The starting design was an 84-residue, three-helix minibinder, modelled against a Schlafen AlbA-2 domain-containing protein from Bacteroidota. All structures and binding outcomes described here were computed predictions, not measurements.

Target sequence: MKLTEQDIKSIAQSGEGYNAEFKISVPSKVRELAGEVCAFANAAGGVVLLGVDDNNEIKGIEISSSKRSAIQNALTGLNPHLYCPFYFVEVGGKQVGVIDVPSGLQKPYTVSGAIYIRQGANSQKITSVGQMRDFFQQSGRIYFDEGSCNEFSIENDFDIGFF

Starting binder: SDARRRRRRRRRDRLFRRLRRALIRAERFENNPTASNSELYERLMEQLIEAFAELKYFLQRFGNGSDDYRRLRRLFSSVASSSQ

In silico complex, binder last:
């Protein structure tokens, strides 16, 4: 269900965080948005607002049809596929772009062969074996053959929200 | 059928070997103090991530959760230490 004008005002007022990222404009490298989306998909989901500045002020944005297509194309690079609605909402006579990212059910998600994760209010690319180990360990709390059983089931090893 | 089960087991083992190989390659490169070729390391990390994702997807559909997860855990733990 699309965010309303009031939803966007509330999110902007709360500021960026684990589940919200603001961009005043579309990054020159549109694929950077795909990394943010990937990080949200690997975490608890979130929203990217286009047309909101670093002071949490809704400034609005106008995006050409070609740039809108480029954004959509970049989002199709998410693997496995995850539907992330991209739409616009008018707020106080200004257009705000919204990328709504669900928490993915088939983690890990990749884009361009990379895994992005959410760290606080930032998205971080995994670039080392150590980071890959940390991601795996955070994602796999399974204890059923270590003498005690945690809340995890066999079928849900890779379905918990952390994956 | 028994044939299908054997094919799945062989594929599982192949995917684990692929992941182990990718992990070793990336770790050996990372431990090289003269790692001047960041493009190569990036490609090795991409291959590692792809191998992991493919295995994880397979295990979500066909895996024996506890045994396969223990195997994954041991793999990531053992490769970190030099097995010289």
């Amino acid at each position: 269900m699309k965010l309303t004008e009031q939803d966007i005002k509330s999110i902007a007022q709360s500021g960026e965080g684990y589940n919200a990222e603001f961009k005043i404009s579309v990054p020159s490298k549109v694929r950077e948005l795909a990394g943010e989306v990937c990080a949200f998909a690997n975490a608890a989901g979130g929203v990217v607002l286009l047309g909101v500045d670093d002071n949490n002020e809704i400034k609005g944005i106008e995006i050409s049809s070609s740039k809108r297509s480029a954004i959509q194309n970049a989002l199709t690079g998410l693997n496995p596929h995850l539907y992330c609605p991209f739409y616009f909402v008018e707020v106080g006579g200004k257009q705000v772009g919204v990328i709504d990212v669900p928490s993915g059910l088939q983690k890990p998600y990749t884009v361009s062969g990379a895994i992005y994760i959410r760290q606080g209010a930032n998205s971080q690319k995994i670039t080392s074996v150590g980071q890959m180990r940390d991601f795996f360990q955070q994602s796999g709390r399974i204890y059923f053959d270590e003498g005690s059983c945690n809340e995890f089931s066999i079928e849900n090893d890779f379905d918990i929200g952390f994956f | 059928s028994d044939a299908r089960r054997r094919r799945r087991r062989r594929r599982r083992d192949r995917l684990f070997r692929r992941l182990r190989r990718a992990l070793i390659r990336a770790e050996r490169f990372e431990n090289n103090p003269t790692a001047s070729n960041s493009e190569l390391y990036e490609r090795l990390m991409e291959q590692l991530i792809e191998a992991f994702a493919e295995l994880k997807y397979f295990l979500q559909r066909f895996g024996n959760g506890s045994d396969d997860y223990r195997r994954l855990r041991r793999l990531f733990s053992s490769v970190a230490s030099s097995s010289q």

Binder helix 2 ran along target loops, with Tyr41 and Met45 at the Thr127–Val129 stretch, Ile49 on Ile115, and Phe52 and Lys56 against Pro108. From helix 3, Tyr69, Leu72 and Phe76 gathered around target Phe136, while Glu27 in helix 1 formed a salt bridge with target Arg133. Each round applied swaps to the best binder so far, called the parent.

Round 1 introduced Tyr57→His + Tyr69→Phe + Leu72→Ile. Tyr57, in helix 2, had grazed target Gln106, Tyr69 had rested on target Phe136 and Gly140, and Leu72 on Phe136. The result was a predicted gain, and this variant became the parent. In a shifted pose, His57 met target Pro80 and hydrogen-bonded to the backbone of Gln106 and Pro108. Phe69 additionally reached target Phe144 and Phe163, while Ile72 stayed on Phe136. Either the hydrogen bonds or the wider aromatic packing may have helped.

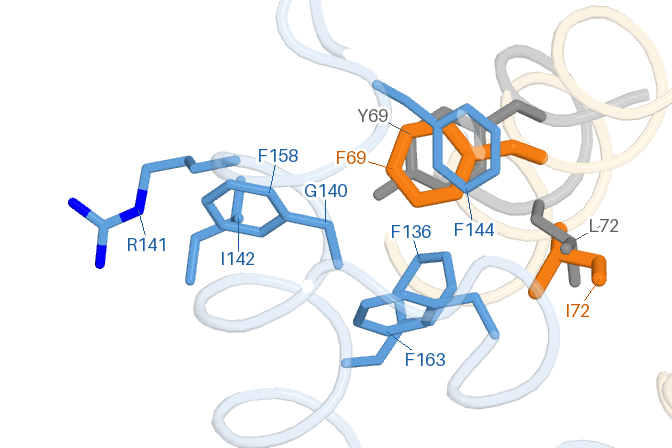
Tyr69→Phe and Leu72→Ile near target Phe136, Gly140, Phe144 and Phe163, with old side chains gray, new ones orange and target residues blue. Each close-up shows one of several predicted models, with close polar atoms joined by dashes; only those that persist from model to model count as bonds in the text.

Round 2 altered helix 1 with Leu23→Ser + Glu27→Ser + Glu30→Arg. Leu23 and Glu30 had lightly touched the target around Val129, and Glu27 had paired with target Arg133. A large predicted loss followed. The binder could not be placed reliably, although trading two acidic groups for added positive charge near Arg133 was a plausible cause.

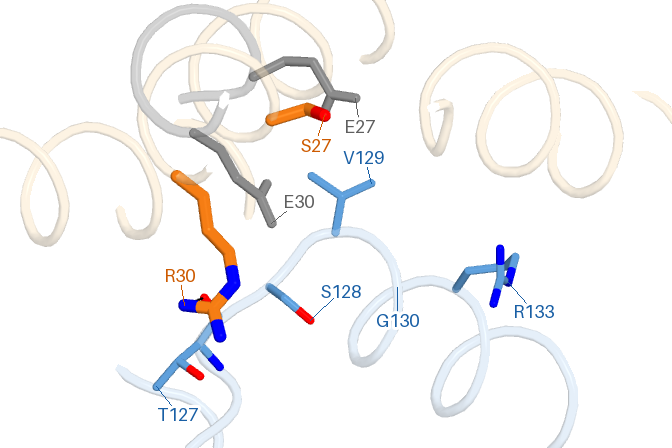
Glu30→Arg and Glu27→Ser beside target Thr127–Gly130 and Arg133.

In round 3, Phe52→Val + Phe69→Tyr + Arg73→Asn replaced residues that all contacted target Phe136, with Phe52 also covering target Pro108 and Met132. The set brought a predicted loss. Val52 retained only Phe136, Tyr69 only Phe144, and Asn73 scarcely reached Phe136, suggesting poorer coverage of the target's hydrophobic surface.

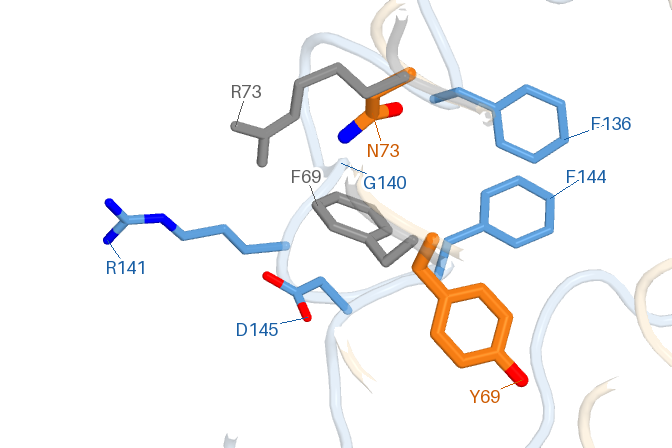
Phe69→Tyr and Arg73→Asn near target Phe136, Gly140 and Phe144, with the parent overlaid on the new pose.

Round 4 tested Ala53→Phe, at a helix 2 site just brushing target Pro108 and Thr110. It registered a predicted loss. The ring lay against Thr110 and the binder moved, perhaps because there was too little room for so bulky a group.

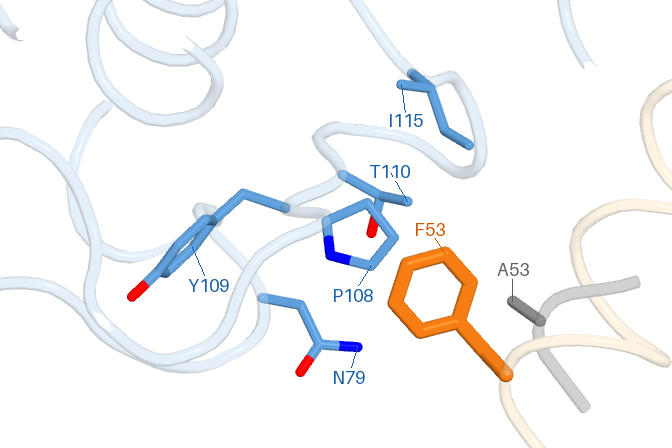
Ala53→Phe beside target Pro108, Thr110 and Ile115.

Round 5 combined Tyr41→Leu + Met45→Tyr + Arg73→Trp. Tyr41 had contacted target Ser128 and hydrogen-bonded to the Val129 backbone, Met45 had spanned target Thr127–Val129, and Arg73 had leaned on target Phe136. The predicted loss was large. Tyr45 bonded to the target backbone at Thr127 and Trp73 met target Gln137, but Leu41 made no lasting contact. Leucine's lack of a hydrogen-bonding side chain may have contributed, as may the added bulk at the other sites.

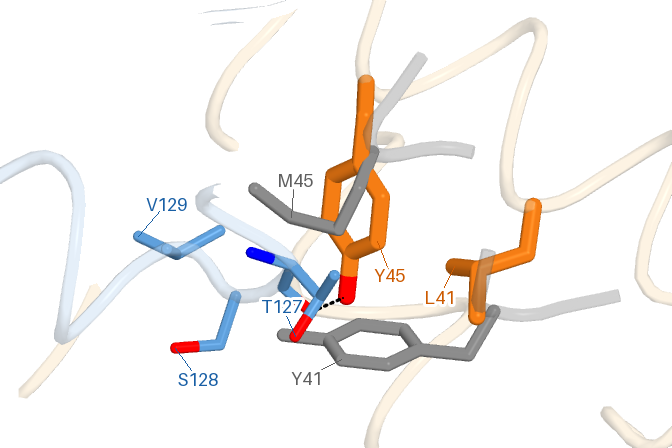
Met45→Tyr and Tyr41→Leu at target Thr127, Ser128 and Val129.

Round 6 made the single swap Glu30→Phe, where the glutamate had skimmed target Ser128–Gly130. This produced a large predicted loss, with no dependable placement of the binder. The faint original contacts did not explain so strong an effect, though an acidic group might suit the exposed backbone amides where the target helix begins.

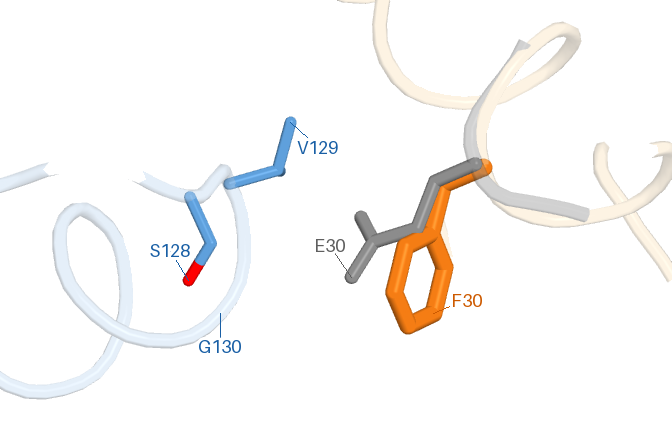
Glu30→Phe near target Ser128–Gly130, overlaid on the parent's pose.

Round 7 changed the middle of helix 2 through Ile49→Pro + Phe52→Leu + Ala53→Asn. On the target, Ile49 had covered Ala114 and Ile115, Phe52 had sat among Pro108, Met132 and Phe136, and Ala53 had bordered Pro108 and Thr110. The variant suffered a large predicted loss. No trustworthy pose emerged. Proline probably disturbed the helix, but its effect could not be separated from the other swaps.

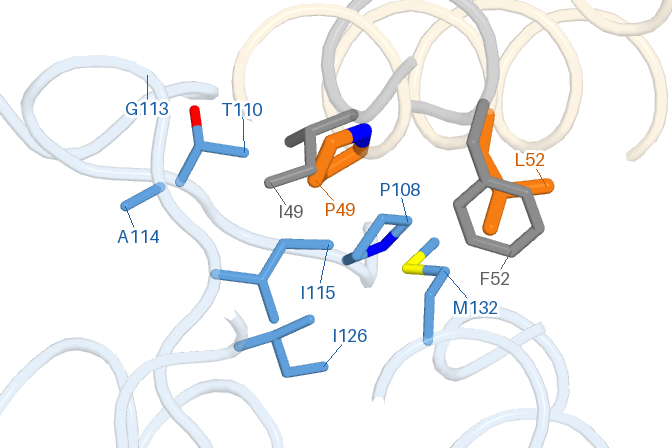
Ile49→Pro and Phe52→Leu near target Pro108, Ile115 and Met132, overlaid on the parent's pose.

Lys56→Pro, in round 8, replaced a side chain lying against target Pro108 and Phe163. It led to a large predicted loss. Pro56 held no stable contact, and Tyr41 slipped off target Ser128 as the binder shifted. Lost packing and a distorted helix 2 were both likely factors.

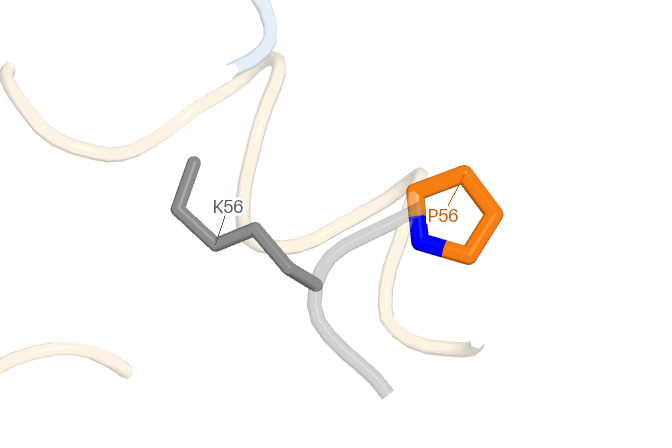
Lys56→Pro, with the parent overlaid on the new pose.

Round 9 used Glu27→Asp to shorten the salt-bridge partner of target Arg133. Predicted binding was essentially unchanged, and the parent was kept. Asp27 lost the bridge and only grazed target Val129, implying that this charge pair contributed little.

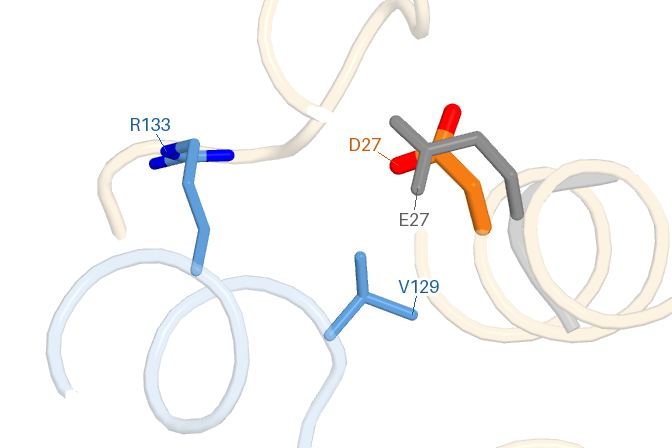
Glu27→Asp beside target Val129 and Arg133.

Round 10 tried Ser66→Asn in helix 3, where serine had marginal contact with target Phe144. Neither gain nor loss was predicted, so the swap was set aside. Asn66 found no persistent partner, consistent with a peripheral position.

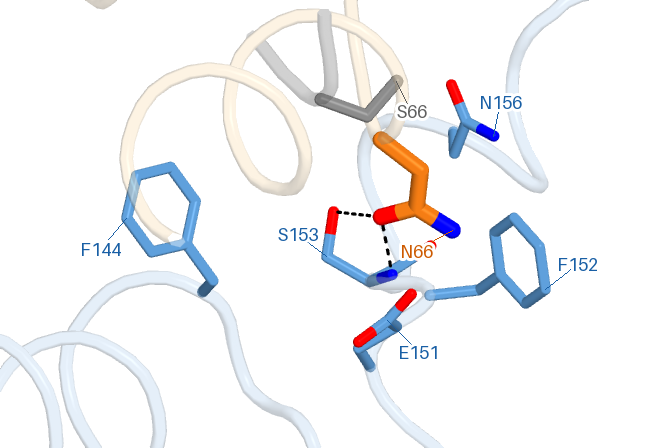
Ser66→Asn near target Phe144, Glu151 and Phe152.

In round 11, Lys56→Met again replaced the lysine resting on target Pro108 and Phe163. A large predicted gain made this the new parent. Met56 nestled among target Pro108, Phe136 and Phe144, where a flexible, uncharged chain probably fitted the nonpolar surroundings better. As the pose shifted, Phe52 reached target Phe135, Glu30 settled on target Val129, and Gln60 bonded to the target's Lys107 backbone. The Glu27 salt bridge and Tyr41's earlier contacts disappeared.

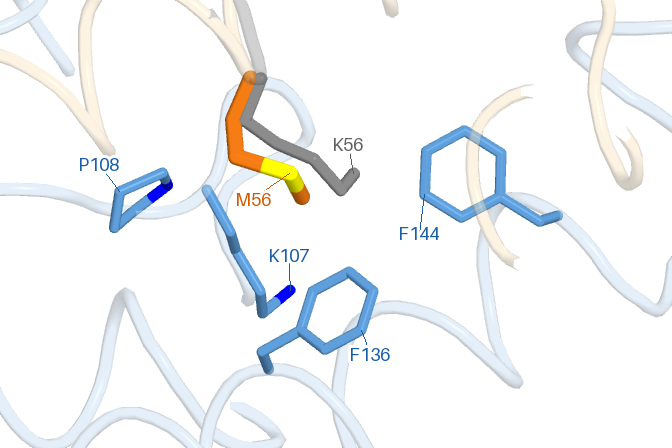
Lys56→Met among target Lys107, Pro108, Phe136 and Phe144, with the earlier binder overlaid on the new pose.

Round 12 comprised Tyr41→His + Ile49→Thr + Asp67→Ala. By then Tyr41 was bonded to the target's Thr127 backbone, Ile49 touched target Ile115 and Met132, and Asp67 had no regular partner. Together the swaps yielded a predicted gain and were carried forward. His41 preserved the backbone bond, Thr49 lay along target Gly113–Ile115, and binder Glu42 gained a salt bridge to target Lys125. Smaller side chains may have let helix 2 sit better against these loops, but no single swap could be credited.

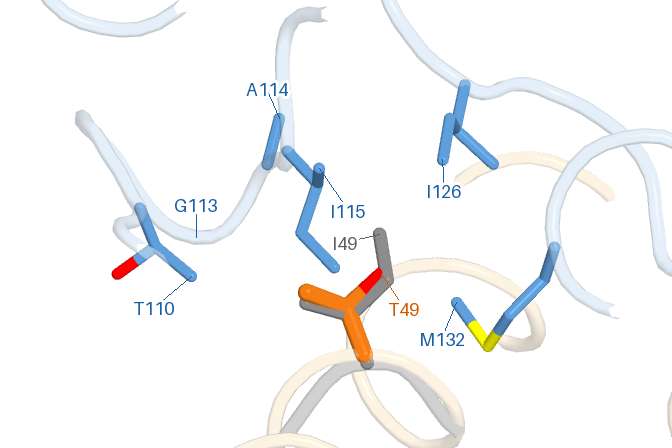
Ile49→Thr beside target Gly113, Ala114, Ile115 and Met132.

Round 13 applied Phe52→Tyr + Ser66→Gly + Arg73→Gln. Phe52 had been surrounded by target Pro108, Ile115, Met132, Phe135 and Phe136, whereas Ser66 had only brushed target Phe144, and Arg73 target Phe136 and Gln137. The prediction stayed about level, leaving the parent in place. Tyr52 kept the same neighbours, suggesting that either aromatic ring could serve. Gln73 came to rest on target Phe136, while Met56 lost that contact.

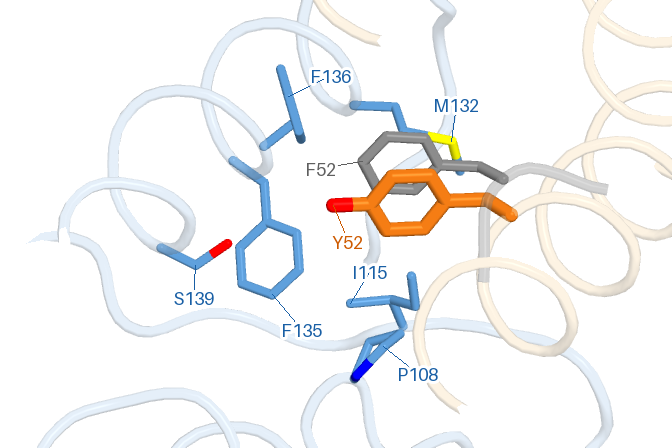
Phe52→Tyr among target Pro108, Ile115, Met132, Phe135 and Phe136.

Round 14 brought together Thr49→Met + Gln60→Asp + Arg73→Ile. Thr49 had lined target Gly113–Ile115, Gln60 had contacted target Gln106 and Tyr143 besides bonding to Lys107, and Arg73 had skirted target Phe136 and Gln137. The outcome was a large predicted loss. Met49 added target Met132 and Ile73 met target Gly140, but Asp60 disengaged. The binder also lost its contacts from Glu42 to Lys125, Phe52 to Phe135 and Met56 to Phe136. Aspartate may have been too short and too charged to replace glutamine, or the longer Met49 may have displaced the helix.

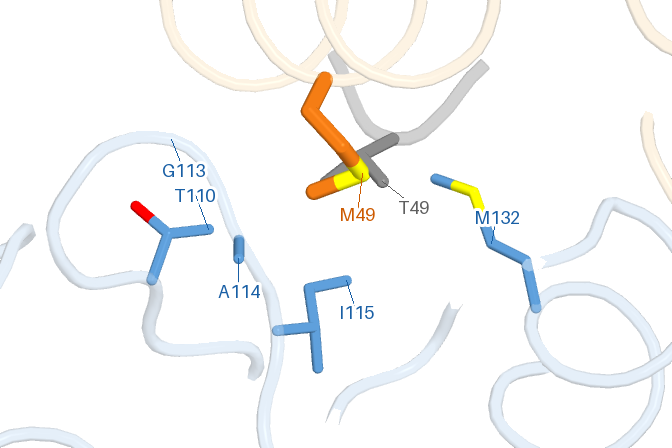
Thr49→Met near target Gly113–Ile115 and Met132.

In round 15, Phe52→Tyr + Gly65→Thr + Arg73→Gln changed the ring in the target's hydrophobic patch, a loop glycine grazing target Phe144, and the arginine at the edge of target Phe136. No appreciable change was predicted, and the parent stood. Tyr52 kept its neighbours except target Ile115, Thr65 and Gln73 remained marginal, and binder Asn64 picked up Phe144. The largely preserved aromatic packing probably explained the tolerance.

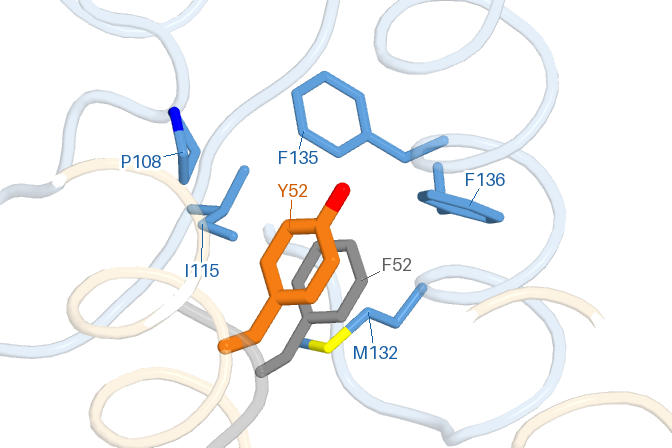
Phe52→Tyr with target Pro108, Ile115, Met132, Phe135 and Phe136.

Round 16 examined Glu42→Arg + Glu46→His + Ala53→Val in helix 2. Glu42 had paired with target Lys125, Glu46 had just reached target Gly113, and Ala53 had lightly touched target Pro108 and Thr110. Predicted binding held roughly steady, and the swaps were not adopted. Arg42 lost the salt bridge, but His46 lay on Gly113, Val53 fitted against Pro108, Thr110 and Ile115, and binder Glu27 rejoined target Arg133. These changes may have offset one another.

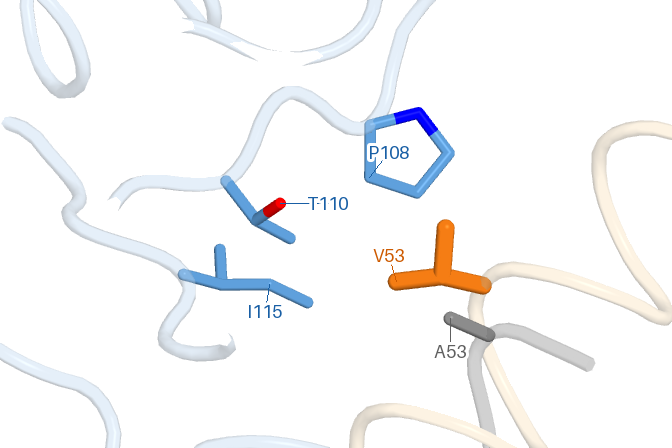
Ala53→Val beside target Pro108, Thr110 and Ile115.

The best design was the round 12 variant, a large predicted gain over the start, with a confidently modelled interface. It carried Tyr41→His + Ile49→Thr + Lys56→Met + Tyr57→His + Asp67→Ala + Tyr69→Phe + Leu72→Ile.

Final binder: SDARRRRRRRRRDRLFRRLRRALIRAERFENNPTASNSELHERLMEQLTEAFAELMHFLQRFGNGSADFRRIRRLFSSVASSSQ

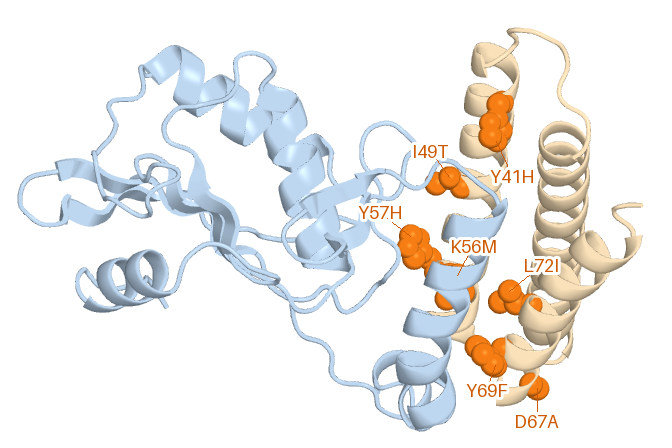
The final complex, with the target pale blue, the binder pale orange and side chains differing from the start as orange spheres.

Overall, the predictions favored nonpolar coverage of target Pro108, Met132, Phe135, Phe136 and Phe144. The binder supplied this with an aromatic ring at 52, with Phe69, Ile72 and Phe76, and with methionine at 56, the only swap to give a predicted gain alone. Around that core, the favored design hydrogen-bonded to the target backbone: Glu30 to Val129, His41 to Thr127, and His57 and Gln60 to Gln106–Pro108. Met45 and a compact Thr49 covered the target's loops, while the salt bridge to target Arg133 appeared dispensable.

The predictions argued against proline in helix 2 and phenylalanine at binder positions 30 or 53, although valine was tolerated at 53 alongside other swaps. Smaller aliphatic residues at 52, leucine at 41 and aspartate at 60 also accompanied predicted losses, but those warnings rested only on combined swaps.